# Tuning a nanobody against a Paenibacillus LpdD-like protein

The starting design was a 113-residue nanobody docked mainly through CDR1 and CDR2 onto an LpdD-like chaperone-like domain-containing protein from Paenibacillus. All structures and outcomes here were computed, with predicted complexes judged at their interface, and nothing was measured.

Target sequence: MFEQTILPCAGHQIMFSMVSQGEDLCVTIAGGEKPHIGAVALAQVRPSLADPSQFSASVSVLTLLGHKEDEIAKHVAHKLAVATRGNVVVSCGVHIDDATVAQLIEIDQVIRSWCDTFIDKLSS

Starting nanobody: QVQLQESGGGLVQAGGSLRLSCAASGNSRIILDMGWYRQAPGKEREFVAAISVLGSTEYADSVKGRFTISRDNAKNTVYLQMNSLKPEDTAVYYCASGSGRYWGQGTQVTVSS

In silico complex, binder last:
């Protein structure tokens, strides 16, 4: 199944696309002036080491040259893998030339807010 | 670790309606996609309808406009509303995960003329 959401962000748009791959999830987060692949994160769900009754994930991240999407890609992959209790891959590339600090903060907040909204829908 | 249980099958006259339910239980994994399949005697199992966790739907051409799939994530339950039933809809209806890893036992639907 394919799902897509477009949100306004920093004077531009971010497109969130999701494809189920069996019980696993493929996510793309692309937008700004130059949508691209900046980072790819793969999360594998596992029992938490600190509390085996809880879930965590092991995340591997690939970062393309000069891009900083690695932390947000890792964050989203980890959170979705824990929430779905399945494997998740996230490709993230949101770019604005000469982005202001306020624009970078808004990009981060919109992506995190989208992630939390998706997780809330898993139980509603 | 996930168990799927169908209900709501039975005998109905042509032109009638039935509502099937599929409840998912277990705690190992969220099922992102859920669907319905059917198998008539002597035929291969065929796709009927599917729904994503966010509510996107797909239908086989043979049931479009007559069947509606829906989902209640809080109850972990998927529904198939079957309207304008035809004798050709007679089959065992199976609930399944999108991966095909988890299947229900099936519920019989019989449409009499």
């Amino acid at each position: 199944m394919f799902e897509q959401t477009i949100l306004p962000c920093a004077g531009h748009q971010i497109m969130f696309s999701m494809v189920s791959q069996g019980e696993d999830l493929c996510v793309t987060i692309a937008g700004g002036e130059k949508p691209h692949i900046g980072a790819v994160a793969l999360a594998q769900v596992r029992p938490s080491l600190a509390d085996p009754s809880q879930f965590s994930a092991s995340v591997s991240v690939l970062t393309l040259l000069g891009h900083k999407e690695d932390e947000i890609a890792k964050h989203v992959a980890h959170k979705l893998a824990v929430a779905t209790r399945g494997n998740v891959v996230v490709s993230c590339g949101v770019h604005i030339d000469d982005a202001t600090v306020a624009q970078l903060i808004e990009i981060d907040q919109v992506i995190r807010s989208w992630c939390d909204t998706f997780i809330d829908k898993l139980s509603s | 670790q996930v168990q799927l249980q169908e209900s709501g099958g039975g005998l109905v006259q042509a032109g009638g309606s039935l509502r099937l339910s599929c409840a998912a239980s277990g705690n190992s994994r969220i099922i992102l996609d859920m669907g319905w399949y059917r198998q008539a005697p002597g035929k291969e199992r065929e796709f009927v309808a599917a729904i994503s966790v966010l509510g996107s739907t797909e239908y086989a051409d043979s049931v479009k406009g007559r069947f509606t799939i829906s989902r209640d994530n809080a109850k972990n339950t998927v529904y198939l509303q079957m309207n304008s039933l035809k004798p050709e809809d007679t089959a065992v209806y199976y609930c399944a995960s999108g991966s095909g890893r988890y299947w229900g036992q099936g519920t019989q639907v019989t449409v009499s003329s």

Numbering runs sequentially along each chain, without an antibody scheme. CDR1 lay across the target's M1, S20, L25 and T84 and reached the loop residues E23, D24 and R85. CDR2 hydrogen-bonded to the target's strand residue E3, while its V53 and L54 leaned on the helix carrying F118, K121 and L122. Framework N73 met the same helix, and CDR3 touched the target's G22 and E23.

## The middle of CDR1 and the CDR3 loop

Trial 1 made the substitution L32N in CDR1, where the leucine rested against the target's S20, L25 and T84. The variant came out far behind in the prediction, and the starting design remained the current lead. No reliable docking arrangement emerged. Asparagine is about leucine's size but polar, which suggests that this patch needs a hydrophobic partner.

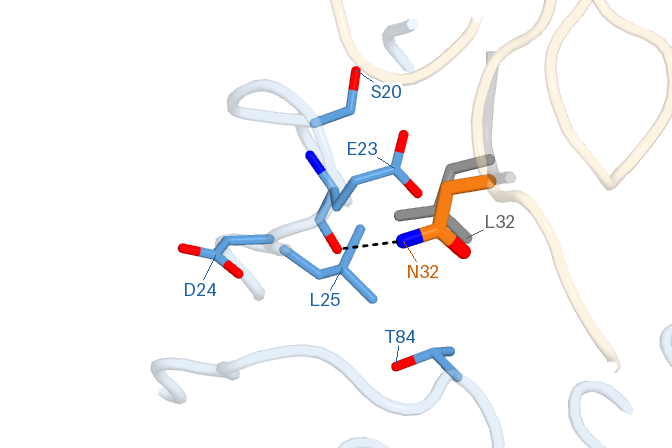
L32N beside target S20, E23, D24, L25 and T84, with the old side chain gray, the new one orange and target residues blue. These views use one predicted model apiece and draw its polar contacts as dashes; a bond that most other predictions lack is treated as absent in the text.

Trial 2 tried G100L at a CDR3 glycine with no consistent target contact. The ranking hardly moved, so the glycine stayed. Framework N73 picked up the target's S123, but the leucine found no partner, probably leaving its extra bulk with nothing to contribute.

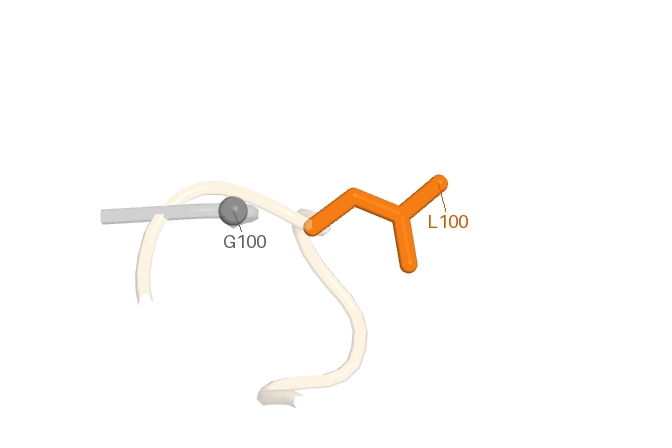
G100L, with no target residue near enough to draw.

Trial 3 introduced D33E in CDR1. The aspartate lay against the target's M1 and hydrogen-bonded to both its backbone and S20. The change was predicted to strengthen binding, and this became the current lead. The glutamate still touched M1 but made neither hydrogen bond. Binder L32 gained M1 and N73 gained S123, while L54 lost M18 and E58 lost M1. The longer acid may have let the loops settle differently, though these contacts do not clearly explain the gain.

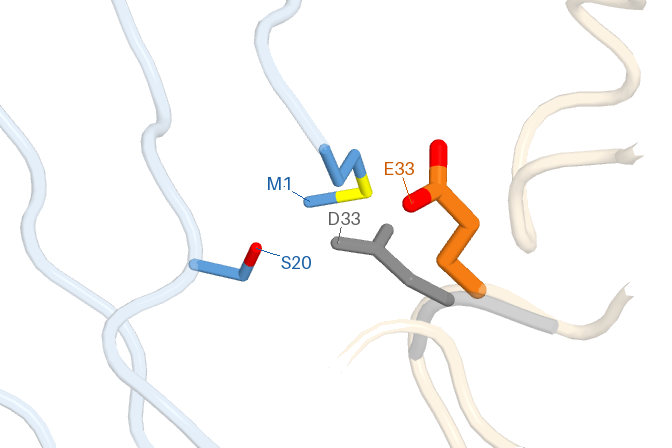
D33E with target M1 and S20.

Trial 4 tested S99V in CDR3, replacing a serine that touched the target's G22 and hydrogen-bonded to E23. It ranked lower and was dropped. Valine made no lasting contact, and having no hydroxyl, it was presumably a poor match for the acidic loop.

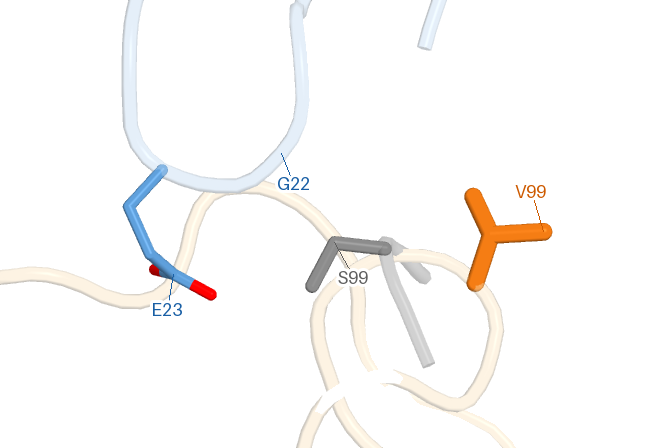
S99V with target G22 and E23.

Trial 5 put L32F into the current lead, whose leucine touched the target's M1, S20 and L25. The modelled interface improved, and the substitution was carried forward with D33E. Phenylalanine kept those partners and also reached E23 and T84, while binder I30 gained the target's L122. The larger ring probably filled the patch more completely while preserving the nonpolar character that asparagine lacked.

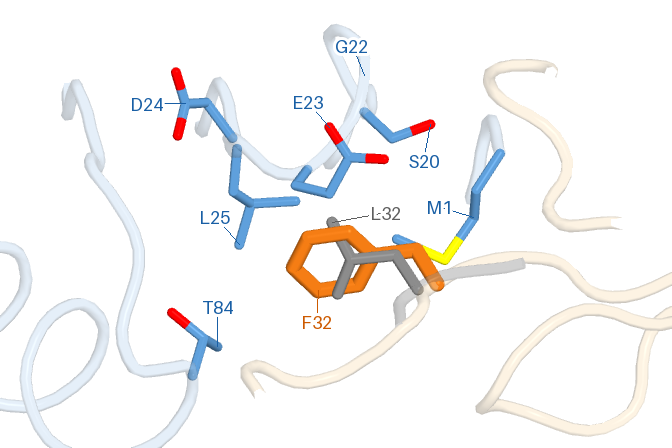
L32F among target M1, S20, G22, E23, D24, L25 and T84.

Trial 6 made R101Y in CDR3, where the arginine now lay against the target's E23. This was a far poorer predicted binder and was discarded. Tyrosine held no contact, and binder S99 lost its hydrogen bond to E23. A positive charge near that glutamate may help hold CDR3 in place, even without a defined salt bridge.

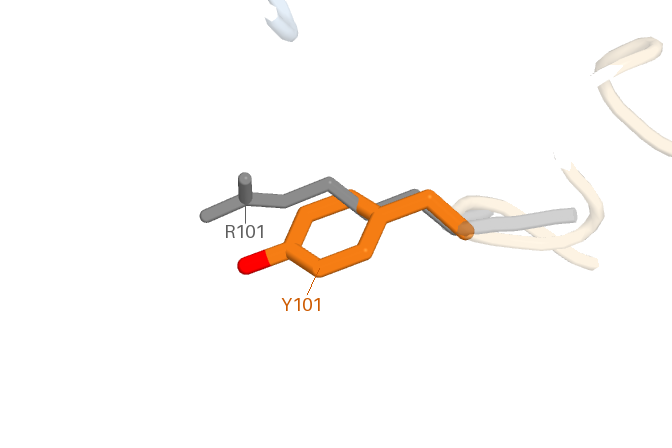
R101Y, with the old binder overlaid on the new pose and no target residue near enough to draw.

## CDR2 and the first half of CDR1

Trial 7 reversed a charge with E58R, at a CDR2 position that no longer touched the target consistently. It came out ahead in the prediction and joined D33E/L32F in the current lead. The arginine made no regular contact either, and the only addition was between framework N73 and the target's S124. The contacts do not explain the result, although a longer-range attraction to acidic target residues such as E3 is possible.

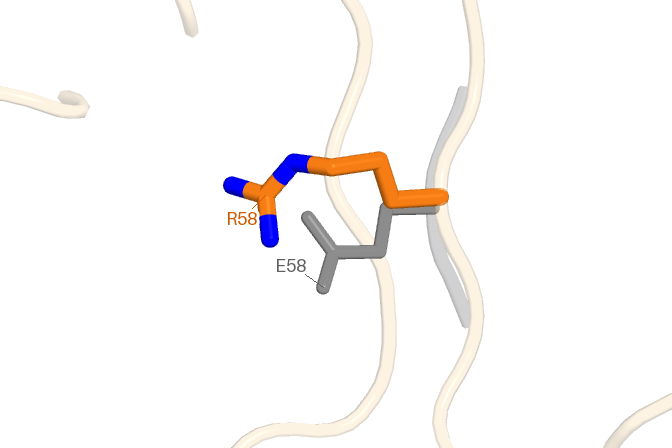
E58R, with no target residue close enough to show.

Trial 8 tried S56L in CDR2, where the serine hydrogen-bonded to the target's E3. The substitution was predicted to weaken binding and was not kept. Leucine still lay against E3, but a hydrocarbon cannot hydrogen-bond to a carboxylate, which likely made it a poor trade.

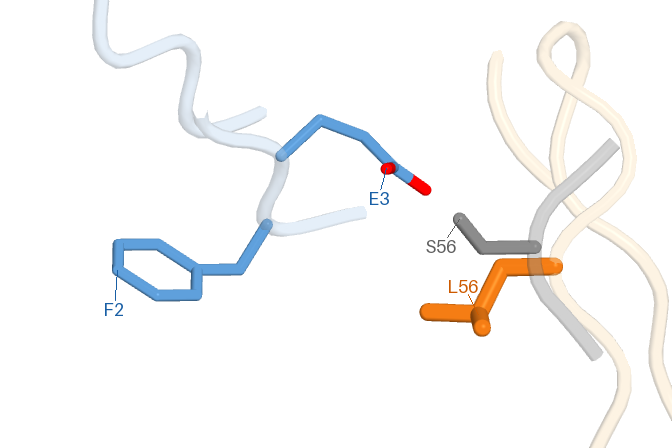
S56L with target F2 and E3.

Trial 9 introduced I30G in CDR1. The isoleucine sat against the target's T84 and L122 and shared a backbone-to-backbone hydrogen bond with T84. The modelled interface deteriorated sharply, so isoleucine stayed. Glycine only grazed E23 and T84, and the backbone bond disappeared. Binder N27 moved against the target's R85, while R29 traded its E23 contact and its bond to the R85 backbone for a contact with T84, ending up near R85's like charge. Binder N73 also lost L122. The isoleucine thus seems to brace the whole loop, which a flexible glycine cannot do.

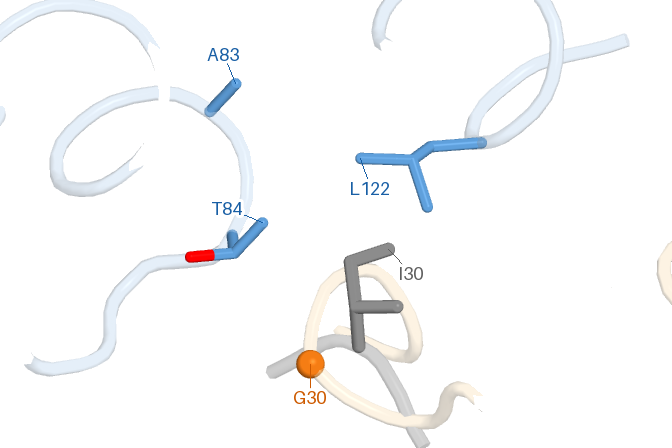
I30G with target A83, T84 and L122.

Trial 10 tested S28T at a CDR1 serine that hydrogen-bonded to the target's R85. The prediction was essentially level, and the current lead stood. Threonine merely brushed R85, suggesting that the serine's bond contributed little.

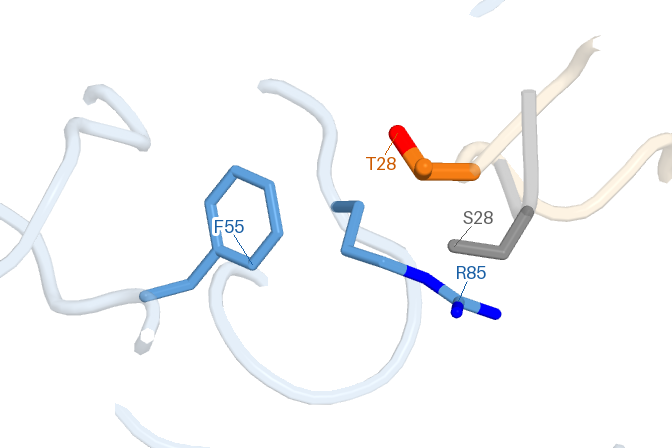
S28T with target F55 and R85.

Trial 11 made S52N in CDR2, where the serine touched the target's M1 and hydrogen-bonded to E3. It ranked about the same and was not adopted. Asparagine reproduced both interactions, although framework N73 lost the target's S124. Either small hydrogen-bond donor apparently serves here.

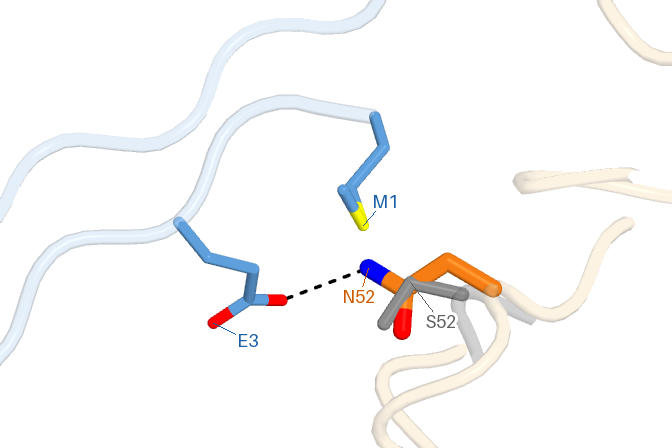
S52N with target M1 and E3.

Trial 12 returned to the binder's other serine bonded to the target's E3, with S56Y. The variant ranked far lower and was set aside. Tyrosine lay against E3 without hydrogen-bonding, and binder L54 gained the target's M1. Its hydroxyl probably sits too far from the backbone to replace serine's. Together with the leucine result, this points to a site suited to a short polar side chain.

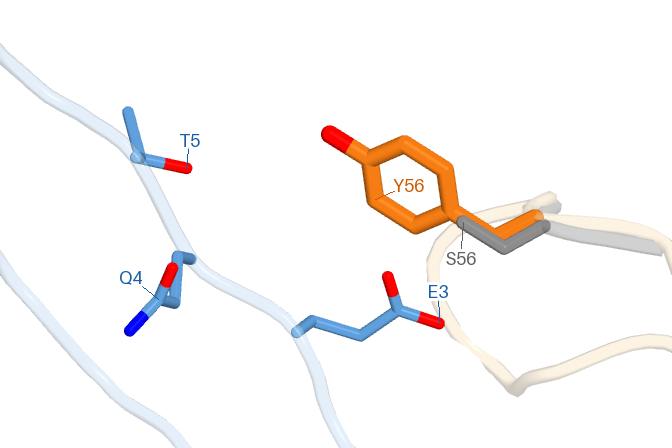
S56Y with target E3, Q4 and T5.

Trial 13 tried S28N, again replacing the serine bonded to the target's R85. Predicted binding was practically unchanged, and serine was retained. Asparagine bonded to R85 through its own backbone. As with threonine, the choice among small polar side chains seemed to matter little.

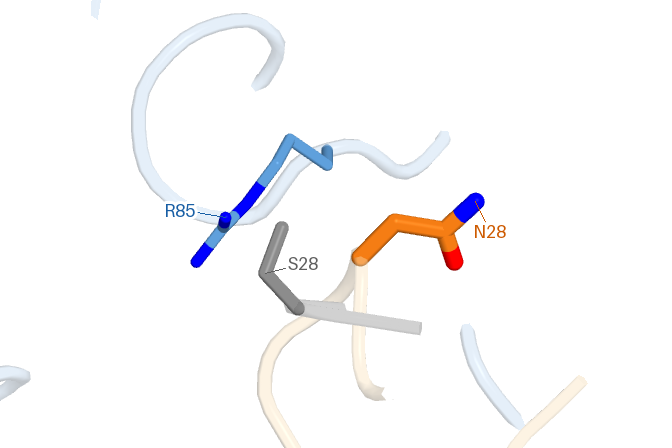
S28N with target R85.

## The binder residues around target E23, M1 and T84

Trial 14 introduced R101K at the CDR3 arginine lying against the target's E23. The variant came out roughly even, leaving the current lead in place. Lysine kept the contact that tyrosine had lost, which supports the idea that a long, positive side chain matters more than arginine specifically.

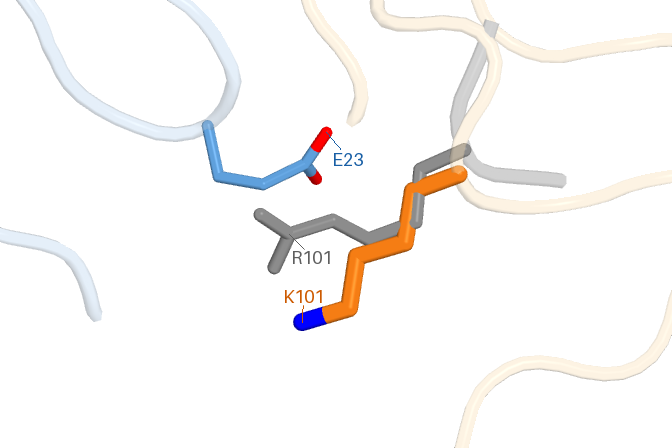
R101K with target E23.

Trial 15 made F32S, replacing the CDR1 ring that rested on the target's M1, S20, L25 and T84. It fell far behind in the prediction and was dropped. As with asparagine, the complex had no dependable pose. The order of phenylalanine, then leucine, then the polar residues suggests that hydrophobic bulk here anchors the interface.

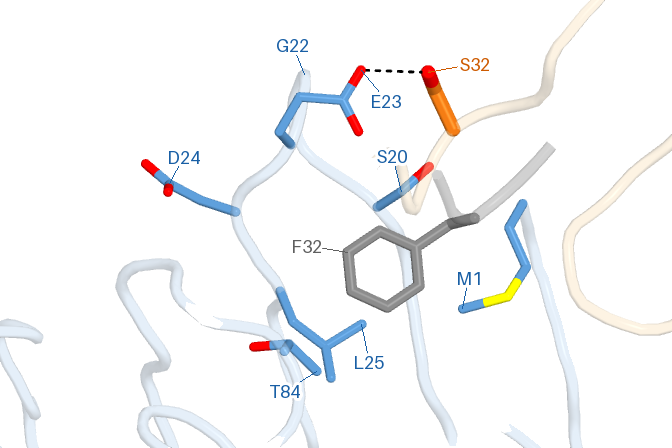
F32S among target M1, S20, G22, E23, D24, L25 and T84.

Trial 16 tested R29L in CDR1. The arginine touched the target's E23 and hydrogen-bonded to the backbone of R85. The result was a poorer predicted binder, so arginine stayed. Leucine touched both residues without the bond, binder I30 lost its backbone link to T84, and binder R101 lost E23. The arginine's polar tip probably helps keep the loop aligned.

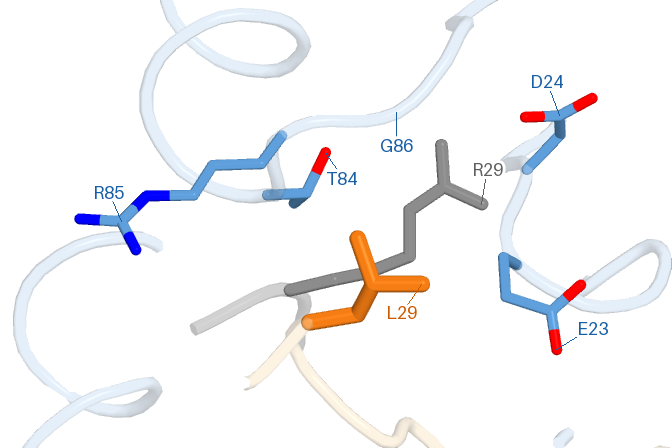
R29L with target E23, D24, T84, R85 and G86.

Trial 17 tried E33R, at a CDR1 glutamate that by now only skimmed the target's M1. It was predicted to weaken binding greatly and was not carried forward. Arginine held no contact, and framework N73 lost the target's S124. Such small contact changes do not explain so large a drop. Since both acids fared better, charge or size may matter, perhaps through repulsion from the amino terminus at M1.

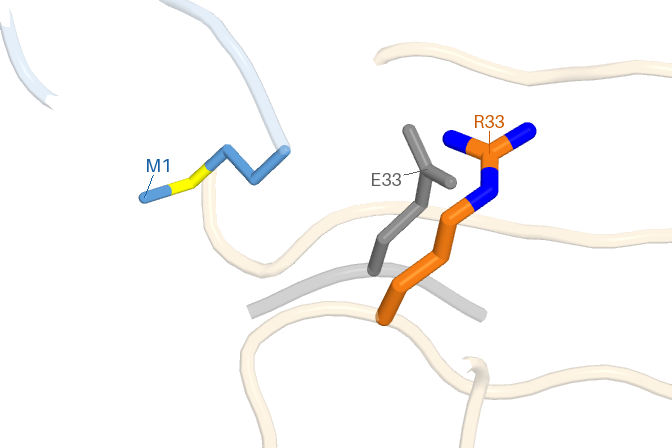
E33R with target M1.

Trial 18 made I30L, at the isoleucine that touched the target's T84 and L122 and bonded to the T84 backbone. It ranked lower, and the current lead was kept. Leucine preserved all these interactions, so the contacts give no explanation. Isoleucine's branch next to the backbone may fit better or stiffen the loop, something glycine would also lack.

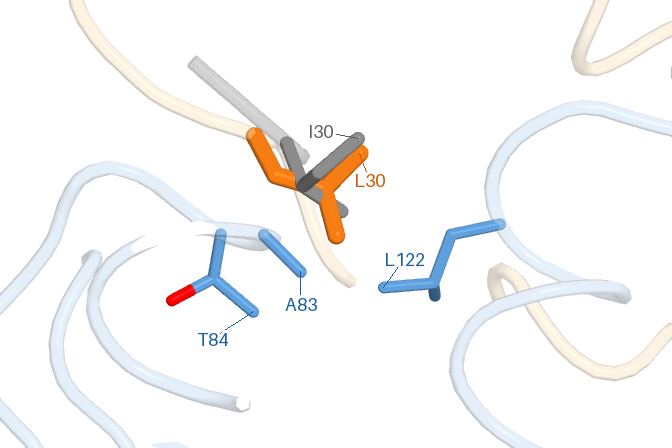
I30L with target A83, T84 and L122.

## The whole interface

The best design carried L32F/D33E/E58R. It ranked far higher than the start, with moderate confidence in its predicted interface.

Final nanobody: QVQLQESGGGLVQAGGSLRLSCAASGNSRIIFEMGWYRQAPGKEREFVAAISVLGSTRYADSVKGRFTISRDNAKNTVYLQMNSLKPEDTAVYYCASGSGRYWGQGTQVTVSS

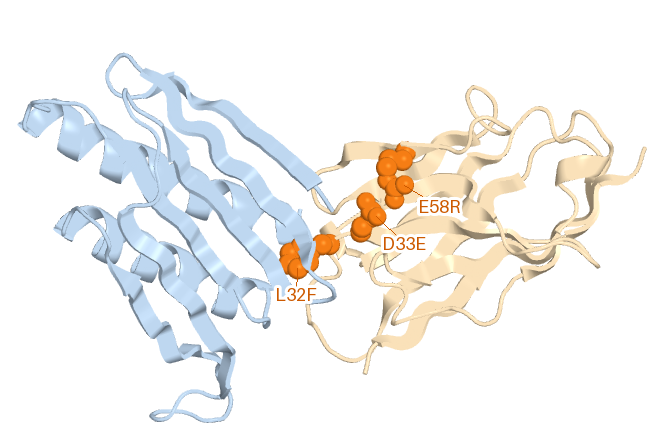
The final complex, with the target pale blue, the binder pale orange and the side chains that differ from the start as orange spheres.

The predictions favor a hydrophobic core in CDR1: phenylalanine at binder position 32, over the target's M1, S20, L25 and T84, and isoleucine at 30, against T84 and L122. Binder V53, L54 and N73 also contact the target's terminal helix, but were never varied.

Around that core, the models favor polar partners for the target's acids. For E3, that means serine at binder position 56 and serine or asparagine at 52. Near E23, it means arginine at 29, serine at 99 and arginine or lysine at 101. Glutamate at 33 and arginine at 58 were preferred for reasons the contacts leave open, while 28 and 100 tolerated the substitutions tried.

The changes to avoid, by these predictions, are small polar residues at binder position 32, glycine or even leucine at 30, arginine at 33, and hydrophobic or aromatic replacements at 29, 56, 99 and 101.